# Nanobody mutations against an HsdR N-terminal domain protein

The starting design is a nanobody set against a type I restriction enzyme HsdR N-terminal domain-containing protein from Flammeovirgaceae. All structures and binding outcomes here come from computer prediction, with nothing measured.

Target: MKLNLPPFDHKLQKREGKIYILDIIRKKYVLLFPEEWVRQHFIHFLLNEDYPKSLIQIEKGHQYNTLKRRTDLVAYSRNGKPFLLVECKAPHIKMNDAVLKQTMAYNQSYNAPFACVTNGVDHIFLSYNTTTKNYDRINQLPVFAKAL

Starting nanobody: QVQLQESGGGLVQPGGSLRLSCAASGFTVDKGTMGWFRQAPGKEREFVAASLSYIDFTNYADSVKGRFTISTDNAKNTVYLQMNSLNSGDTAVYYCAAQGEDGPFDDSADGYAYWGQGTQVTVSS

Predicted complex (target, then binder):
């Protein structure tokens, strides 16, 4: 299935009968499955949009947060605070209200001004409204130059 | 409920060709991983080929590279195995297999949740 994300020069390895893809954020080959294919494309999309590589982290089992993992990717601002939260889903997953509610709930602990939910084909970008304490839909990926 | 039905097996002479078909229902072939496995008498089921539709990638066992081709027809929800230059080592029951929607590629039978009943291919010497 063709994603609605820019292609990138991916590197694959076969190990023990499984396919792995190079993850330049985690600096290792990781097991390839449909959601991971979306995540790797979105990482390179962020890089193409001038998000700094060193400020992108993949959130799983992380040592700086005593809470359980809440989202797939975090892009941080230069001041060390969360800027954009990204939830990646496999391409066949429909972008419905349940998916959006999960992402919004996760972000309440991070206080990031922006969030995105993507299945690699459809992308929903959100901007947190501090007045309503809710997310508003926006038309595009936030520009990183606005972050400190 | 996922159902997979193979067809196209039969008796063929060495050097000949066959095309196997696997009609799927309850599973969309262009949104999942489809594979072909085979089992010769007295042997374990072995990987033949897989189509990873989400990365437009095919992978083959070394013993069949260059001779076999996996393909799909999305309109018919069917996966194919074109087998050329057949030899006696290719005699087996051939099985169509499908993974779950979020499953990784796997050349082990254990990685596949759904199986057809199989179709016999016999290459006569």
């Amino acid at each position: 299935m063709k994603l609605n994300l820019p292609p990138f020069d991916h590197k694959l390895q076969k190990r023990e009968g499984k396919i792995y893809i190079l993850d330049i954020i985690r600096k290792k080959y990781v097991l390839l499955f449909p959601e991971e294919w979306v995540r790797q494309h979105f990482i390179h999309f962020l890089l193409n949009e001038d998000y700094p590589k060193s400020l992108i982290q993949i959130e799983k089992g992380h040592q700086y947060n005593t809470l359980k993992r809440r989202t797939d990717l975090v892009a941080y601002s230069r001041n060390g605070k969360p800027f954009l939260l990204v939830e990646c889903k496999a391409p066949h997953i429909k972008m419905n209200d349940a998916v959006l509610k999960q992402t919004m709930a996760y972000n309440q602990s991070y206080n990031a001004p922006f969030a995105c939910v993507t299945n690699g084909v459809d992308h929903i970008f959100l901007s947190y409204n501090t007045t309503t304490k809710n997310y508003d839909r926006i038309n595009q990926l936030p520009v990183f130059a606005k972050a400190l | 409920q996922v159902q997979l039905q193979e067809s196209g097996g039969g008796l063929v002479q060495p050097g000949g060709s066959l095309r196997l078909s696997c009609a799927a229902s309850g599973f969309t072939v262009d949104k999942g991983t489809m594979g072909w496995f085979r089992q010769a008498p007295g042997k374990e089921r072995e990987f033949v080929a897989a189509s990873l539709s989400y990365i437009d990638f095919t992978n083959y066992a070394d013993s069949v590279k260059g001779r076999f081709t996996i393909s799909t027809d999305n309109a018919k929800n069917t996966v194919y195995l074109q087998m050329n230059s057949l030899n006696s080592g290719d005699t087996a029951v051939y099985y169509c297999a499908a993974q779950g929607e979020d499953g990784p590629f796997d050349d082990s039978a254990d990685g596949y949740a759904y199986w057809g009943q199989g179709t016999q291919v016999t290459v006569s010497s």

Numbering runs sequentially along each chain, with no antibody scheme. The nanobody's CDR1 touches target M1, while CDR2 sets Y54 and I55 against the helical target residue W37, and F57 against target I19. In CDR3, F105 rests on target G17, K18 and I19, and D106 and D107 form salt bridges with target K18 and K14. All mutations are in the nanobody.

## F105Y

Q: What does F105Y do in CDR3?

A: Predicted binding is essentially unchanged. Tyrosine lies against target G17, K18 and I19 just as phenylalanine does, so the hydroxyl seems to add little. F105 stays.

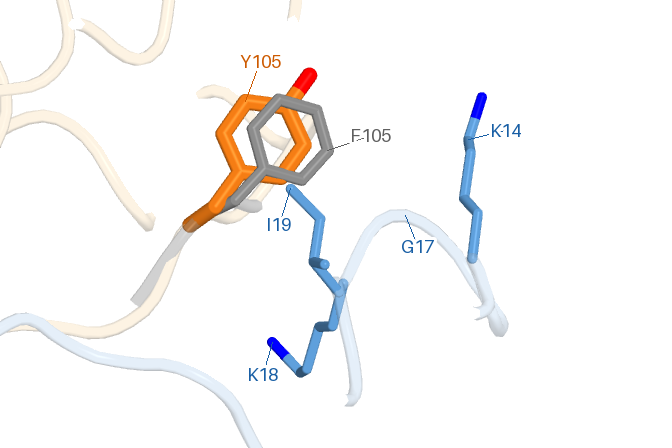
F105Y beside target K14, G17, K18 and I19, with the old side chain gray, the new one orange and the target blue. Here and below, any dashes link polar atoms that lie close in one sampled model; the text counts only contacts that most of the models share.

## F57V

Q: How does F57V fare in CDR2?

A: The variant is a poorer predicted binder and is dropped. F57 leans on target I19, and valine may be too short to replace it, though no reliable pose emerges to show this.

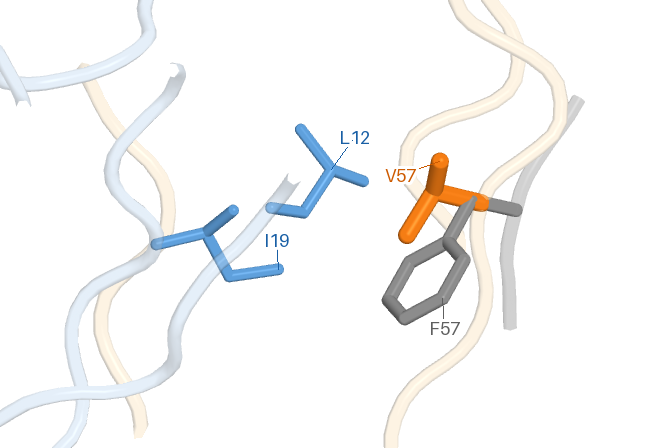
F57V with target L12 and I19.

## S53A + P104L

Q: What follows from S53A in CDR2 plus P104L in CDR3?

A: The pair is predicted to weaken binding and is discarded. Beforehand, S53 shares a backbone hydrogen bond with target M1, and P104 touches target L31. The variant cannot be placed with confidence, and neither mutation can be singled out.

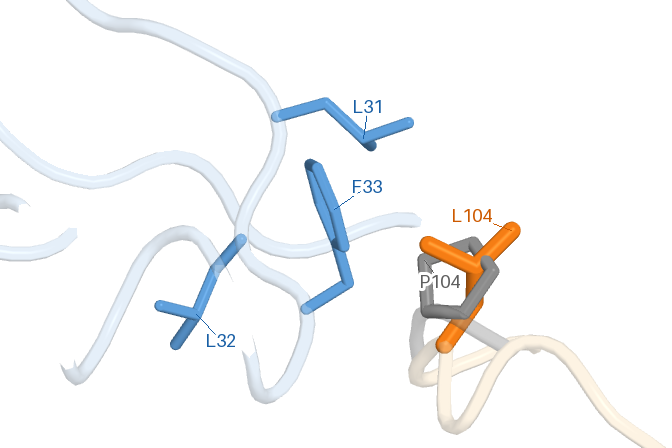
P104L with target L31, L32 and F33.

## I55A

Q: What happens with I55A in CDR2?

A: The modelled interface improves, making this the best design so far. Isoleucine touches target L32 and W37, whereas alanine touches only W37. Meanwhile nanobody D30 and Y54 gain contact with target M1, D30 also hydrogen bonding to its backbone. Less bulk may let the loops settle closer.

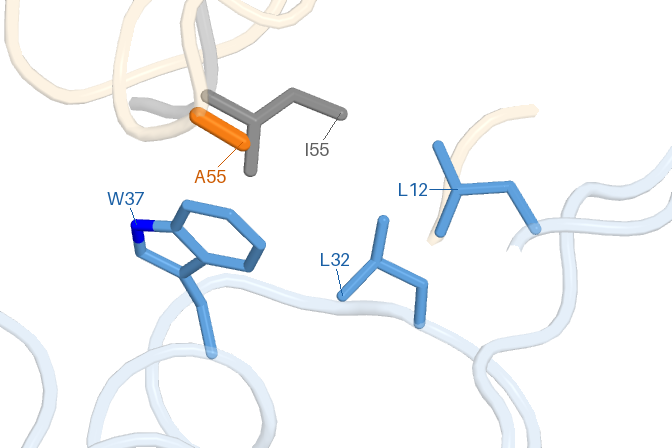
I55A with target L12, L32 and W37.

## F105S

Q: How does CDR3 respond to F105S?

A: The modelled interface deteriorates sharply, so F105 stays. In place of a ring covering target G17, K18 and I19, the small, polar serine only grazes K18. Nanobody D106 loses its salt bridge to that lysine, D56 its hydrogen bond to target M1, and N59 its packing against target K14. The ring probably steadies neighbouring contacts.

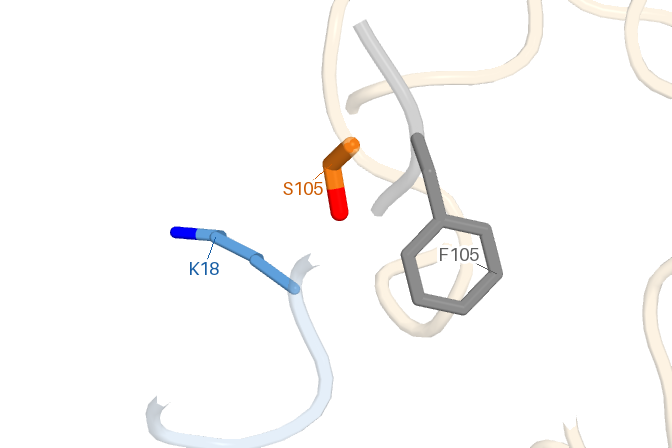
F105S near target K18, with the old binder laid onto the new pose.

## D56R + G103W

Q: What comes of D56R in CDR2 plus G103W in CDR3?

A: This is a much poorer predicted binder and is set aside. Originally, D56 hydrogen bonds to the backbone of target M1, and G103 brushes target F33 and P34. Charge reversal or crowding could be responsible, but the variant has no dependable pose to tell them apart.

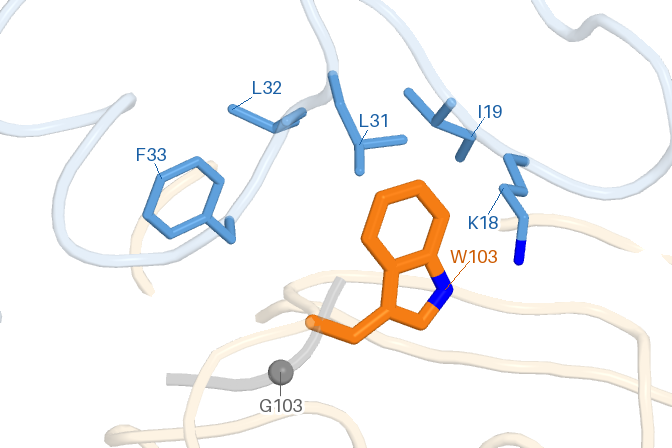
G103W laid onto the earlier design's pose, with target K18, I19, L31, L32 and F33.

## F105I

Q: What is the effect of F105I in CDR3?

A: It is predicted to weaken binding greatly and is not kept. No trustworthy pose results. Isoleucine is hydrophobic, but its branched shape may be a poor substitute for a flat ring across target G17, K18 and I19.

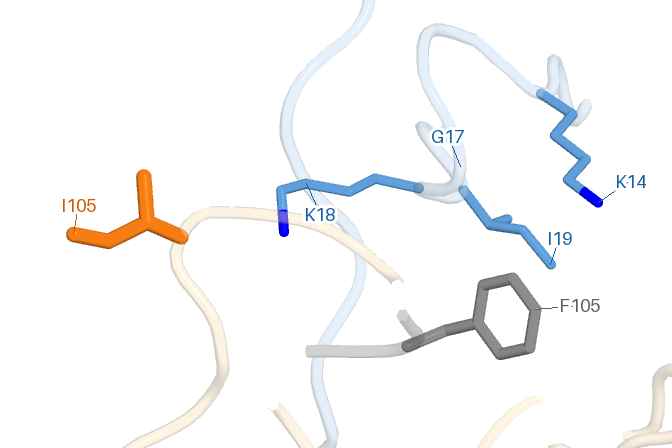
F105I laid onto the earlier design's pose, with target K14, G17, K18 and I19.

## A55T + D56E

Q: How do A55T and D56E fare together in CDR2?

A: The modelled interface deteriorates, and both are dropped. Threonine keeps alanine's contact with target W37. The longer glutamate trades aspartate's hydrogen bond to target M1 for a salt bridge with target K2, and nanobody D30 also lets go of M1. The new bridge apparently fails to compensate, though either mutation could be at fault.

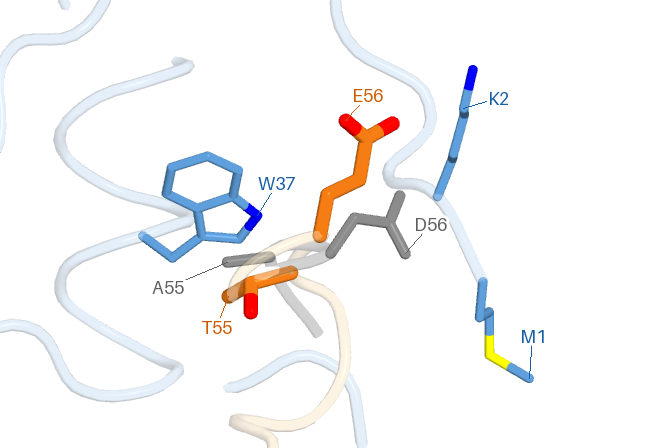
A55T + D56E with target M1, K2 and W37.

## F105M

Q: What does F105M do in CDR3?

A: It gives a far poorer predicted binder, so phenylalanine remains. The variant's placement is uncertain, but a flexible hydrophobic chain seems unable to replace the ring on target G17, K18 and I19.

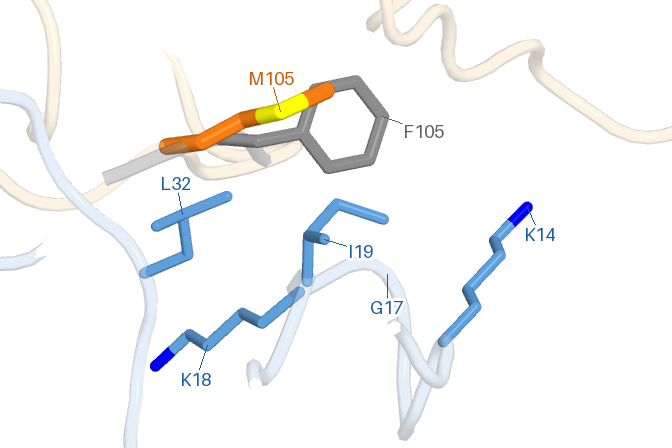
F105M with target K14, G17, K18, I19 and L32.

## Y54W

Q: What follows from Y54W in CDR2?

A: It is predicted to strengthen binding and joins I55A in the best design so far. Tryptophan keeps tyrosine's contacts with target M1, F33, P34 and W37, including the backbone hydrogen bond to W37, and adds target L32. The broader ring plausibly covers this hydrophobic patch more fully. Nanobody F105 shifts off target G17 and K18 and gains a backbone hydrogen bond with L32, while N59 stops packing against target K14.

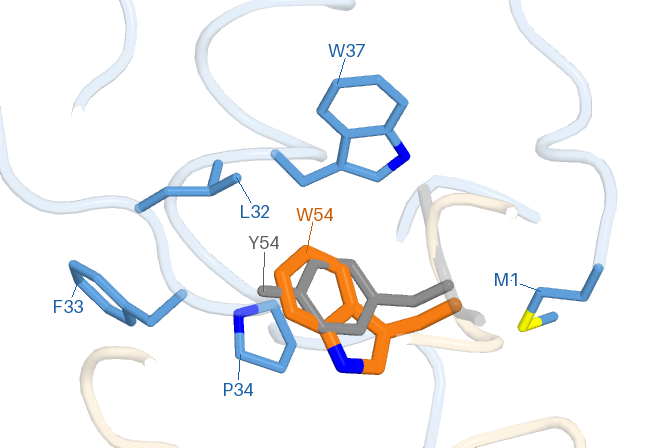
Y54W with target M1, L32, F33, P34 and W37.

## F105I

Q: How does F105I fare with W54 in place?

A: The modelled interface deteriorates severely, and F105 is retained. Phenylalanine touches target I19 and shares a backbone hydrogen bond with target L32, whereas isoleucine merely rests against L32. Hydrogen bonds from nanobody D30 and D56 to target M1, and from D107 to target G17, also vanish, suggesting a disturbance across all three loops.

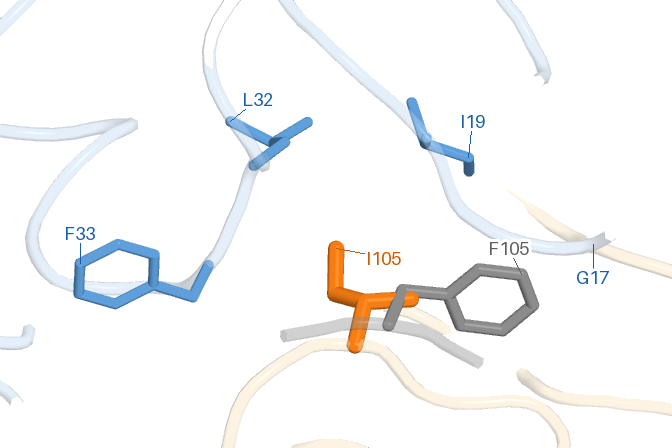
F105I with target G17, I19, L32 and F33.

## F57L

Q: What happens with F57L in CDR2?

A: The variant is a better predicted binder and becomes the best design so far. F57 by now rests on target L12, as does leucine. Nanobody N59 and D107 regain their packing and salt bridge, respectively, with target K14, and F105 returns to target K18, giving up its bond to target L32. Leucine may offer reach that valine lacks, with less bulk than a ring.

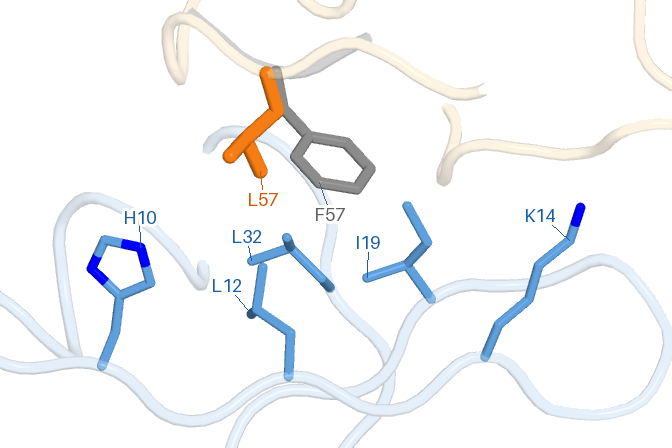
F57L with target H10, L12, K14, I19 and L32.

## W54Y + L57Y

Q: What do W54Y and L57Y do together in CDR2?

A: They are predicted to weaken binding, so W54 and L57 stay. Y54 keeps tryptophan's contacts with target L32, F33, P34 and W37, and Y57 adds target I19 to L12. Nanobody F105 gains target K14 and G17, but E101 loses a hydrogen bond to target H92. These contacts explain little, although both mutations move away from previously favored residues.

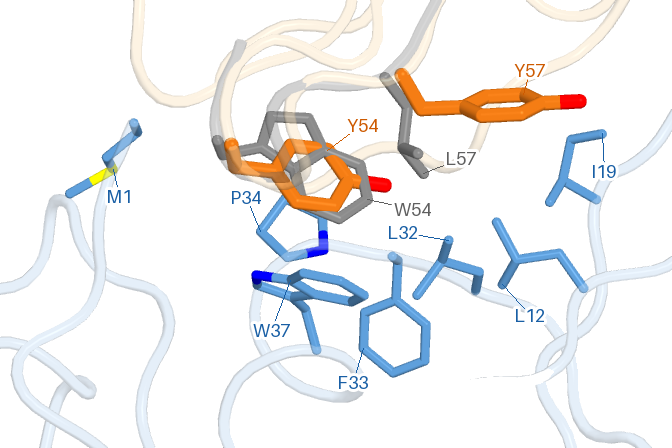
W54Y + L57Y with target M1, L12, I19, L32, F33, P34 and W37.

## F105A

Q: How does CDR3 respond to F105A?

A: The result is a poorer predicted binder, which is discarded. Alanine gives up the ring's packing on target K18 and I19 and makes only a backbone hydrogen bond with target L32. Nanobody E101 leaves target H92, and new contacts from W54, N59 and D102 apparently cannot offset the losses.

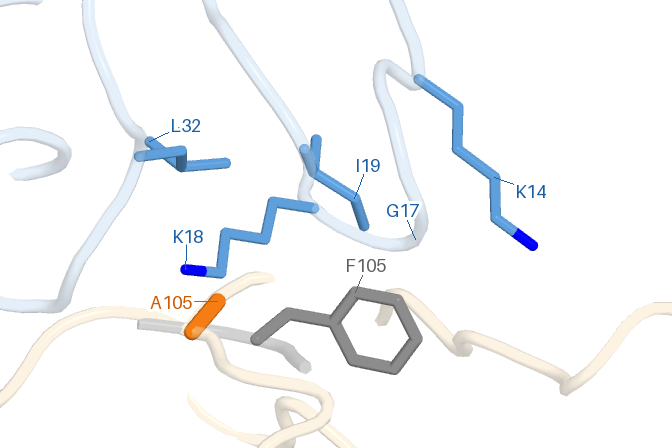
F105A with target K14, G17, K18, I19 and L32.

## S53V

Q: What is the effect of S53V in CDR2?

A: The modelled interface deteriorates, and the mutation is dropped. The backbone hydrogen bond with target M1 survives and nanobody F105 gains target G17, so contacts do not explain the result. Branched valine might strain the loop.

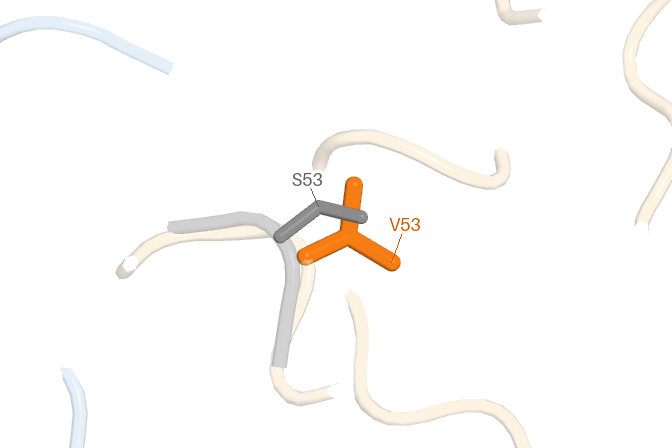
S53V, with no target residue close enough to be drawn.

## K31T + S53G

Q: What comes of K31T in CDR1 plus S53G in CDR2?

A: The pair is predicted to strengthen binding and is kept. Threonine retains lysine's contacts with target M1 and H92, and glycine retains the backbone bond to M1. Nanobody E101 leaves H92, while D102 gains H92 and target A90, and P104 gains target F33. Smaller residues may let the loops reseat, but the credit cannot be divided.

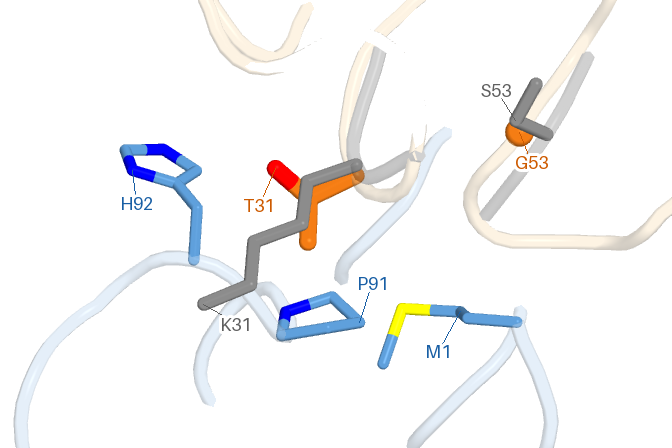
K31T + S53G with target M1, P91 and H92.

## The final design

The best design overall carries K31T + S53G + Y54W + I55A + F57L. It has a confidently modelled interface and is a far better predicted binder than the start.

Final nanobody: QVQLQESGGGLVQPGGSLRLSCAASGFTVDTGTMGWFRQAPGKEREFVAASLGWADLTNYADSVKGRFTISTDNAKNTVYLQMNSLNSGDTAVYYCAAQGEDGPFDDSADGYAYWGQGTQVTVSS

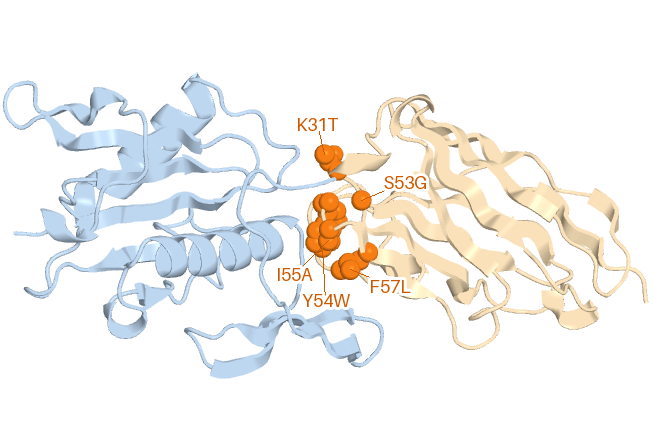
The final complex, with the target pale blue, the binder pale orange and the side chains that differ from the start as orange spheres.

## What this target wants

The predictions favor two aromatic anchors on the nanobody: tryptophan at 54 over target L32, F33, P34 and W37, and phenylalanine at 105 against target K18 and I19. Tyrosine does about as well at 105 in the starting design. Nearby they prefer alanine at 55, leucine at 57 and, tested only as a pair, threonine at 31 with glycine at 53.

Polar contacts complete the modelled interface. Nanobody D30 and the backbone at 53 hold target M1, D102 meets target H92, D106 pairs with target K18, and N59 and D107 engage target K14.

The predictions argue against every non-aromatic residue tried at 105, valine at 53 or 57, and the bulkier isoleucine at 55. They also favor leaving D56, G103 and P104 alone, although these were changed only in pairs.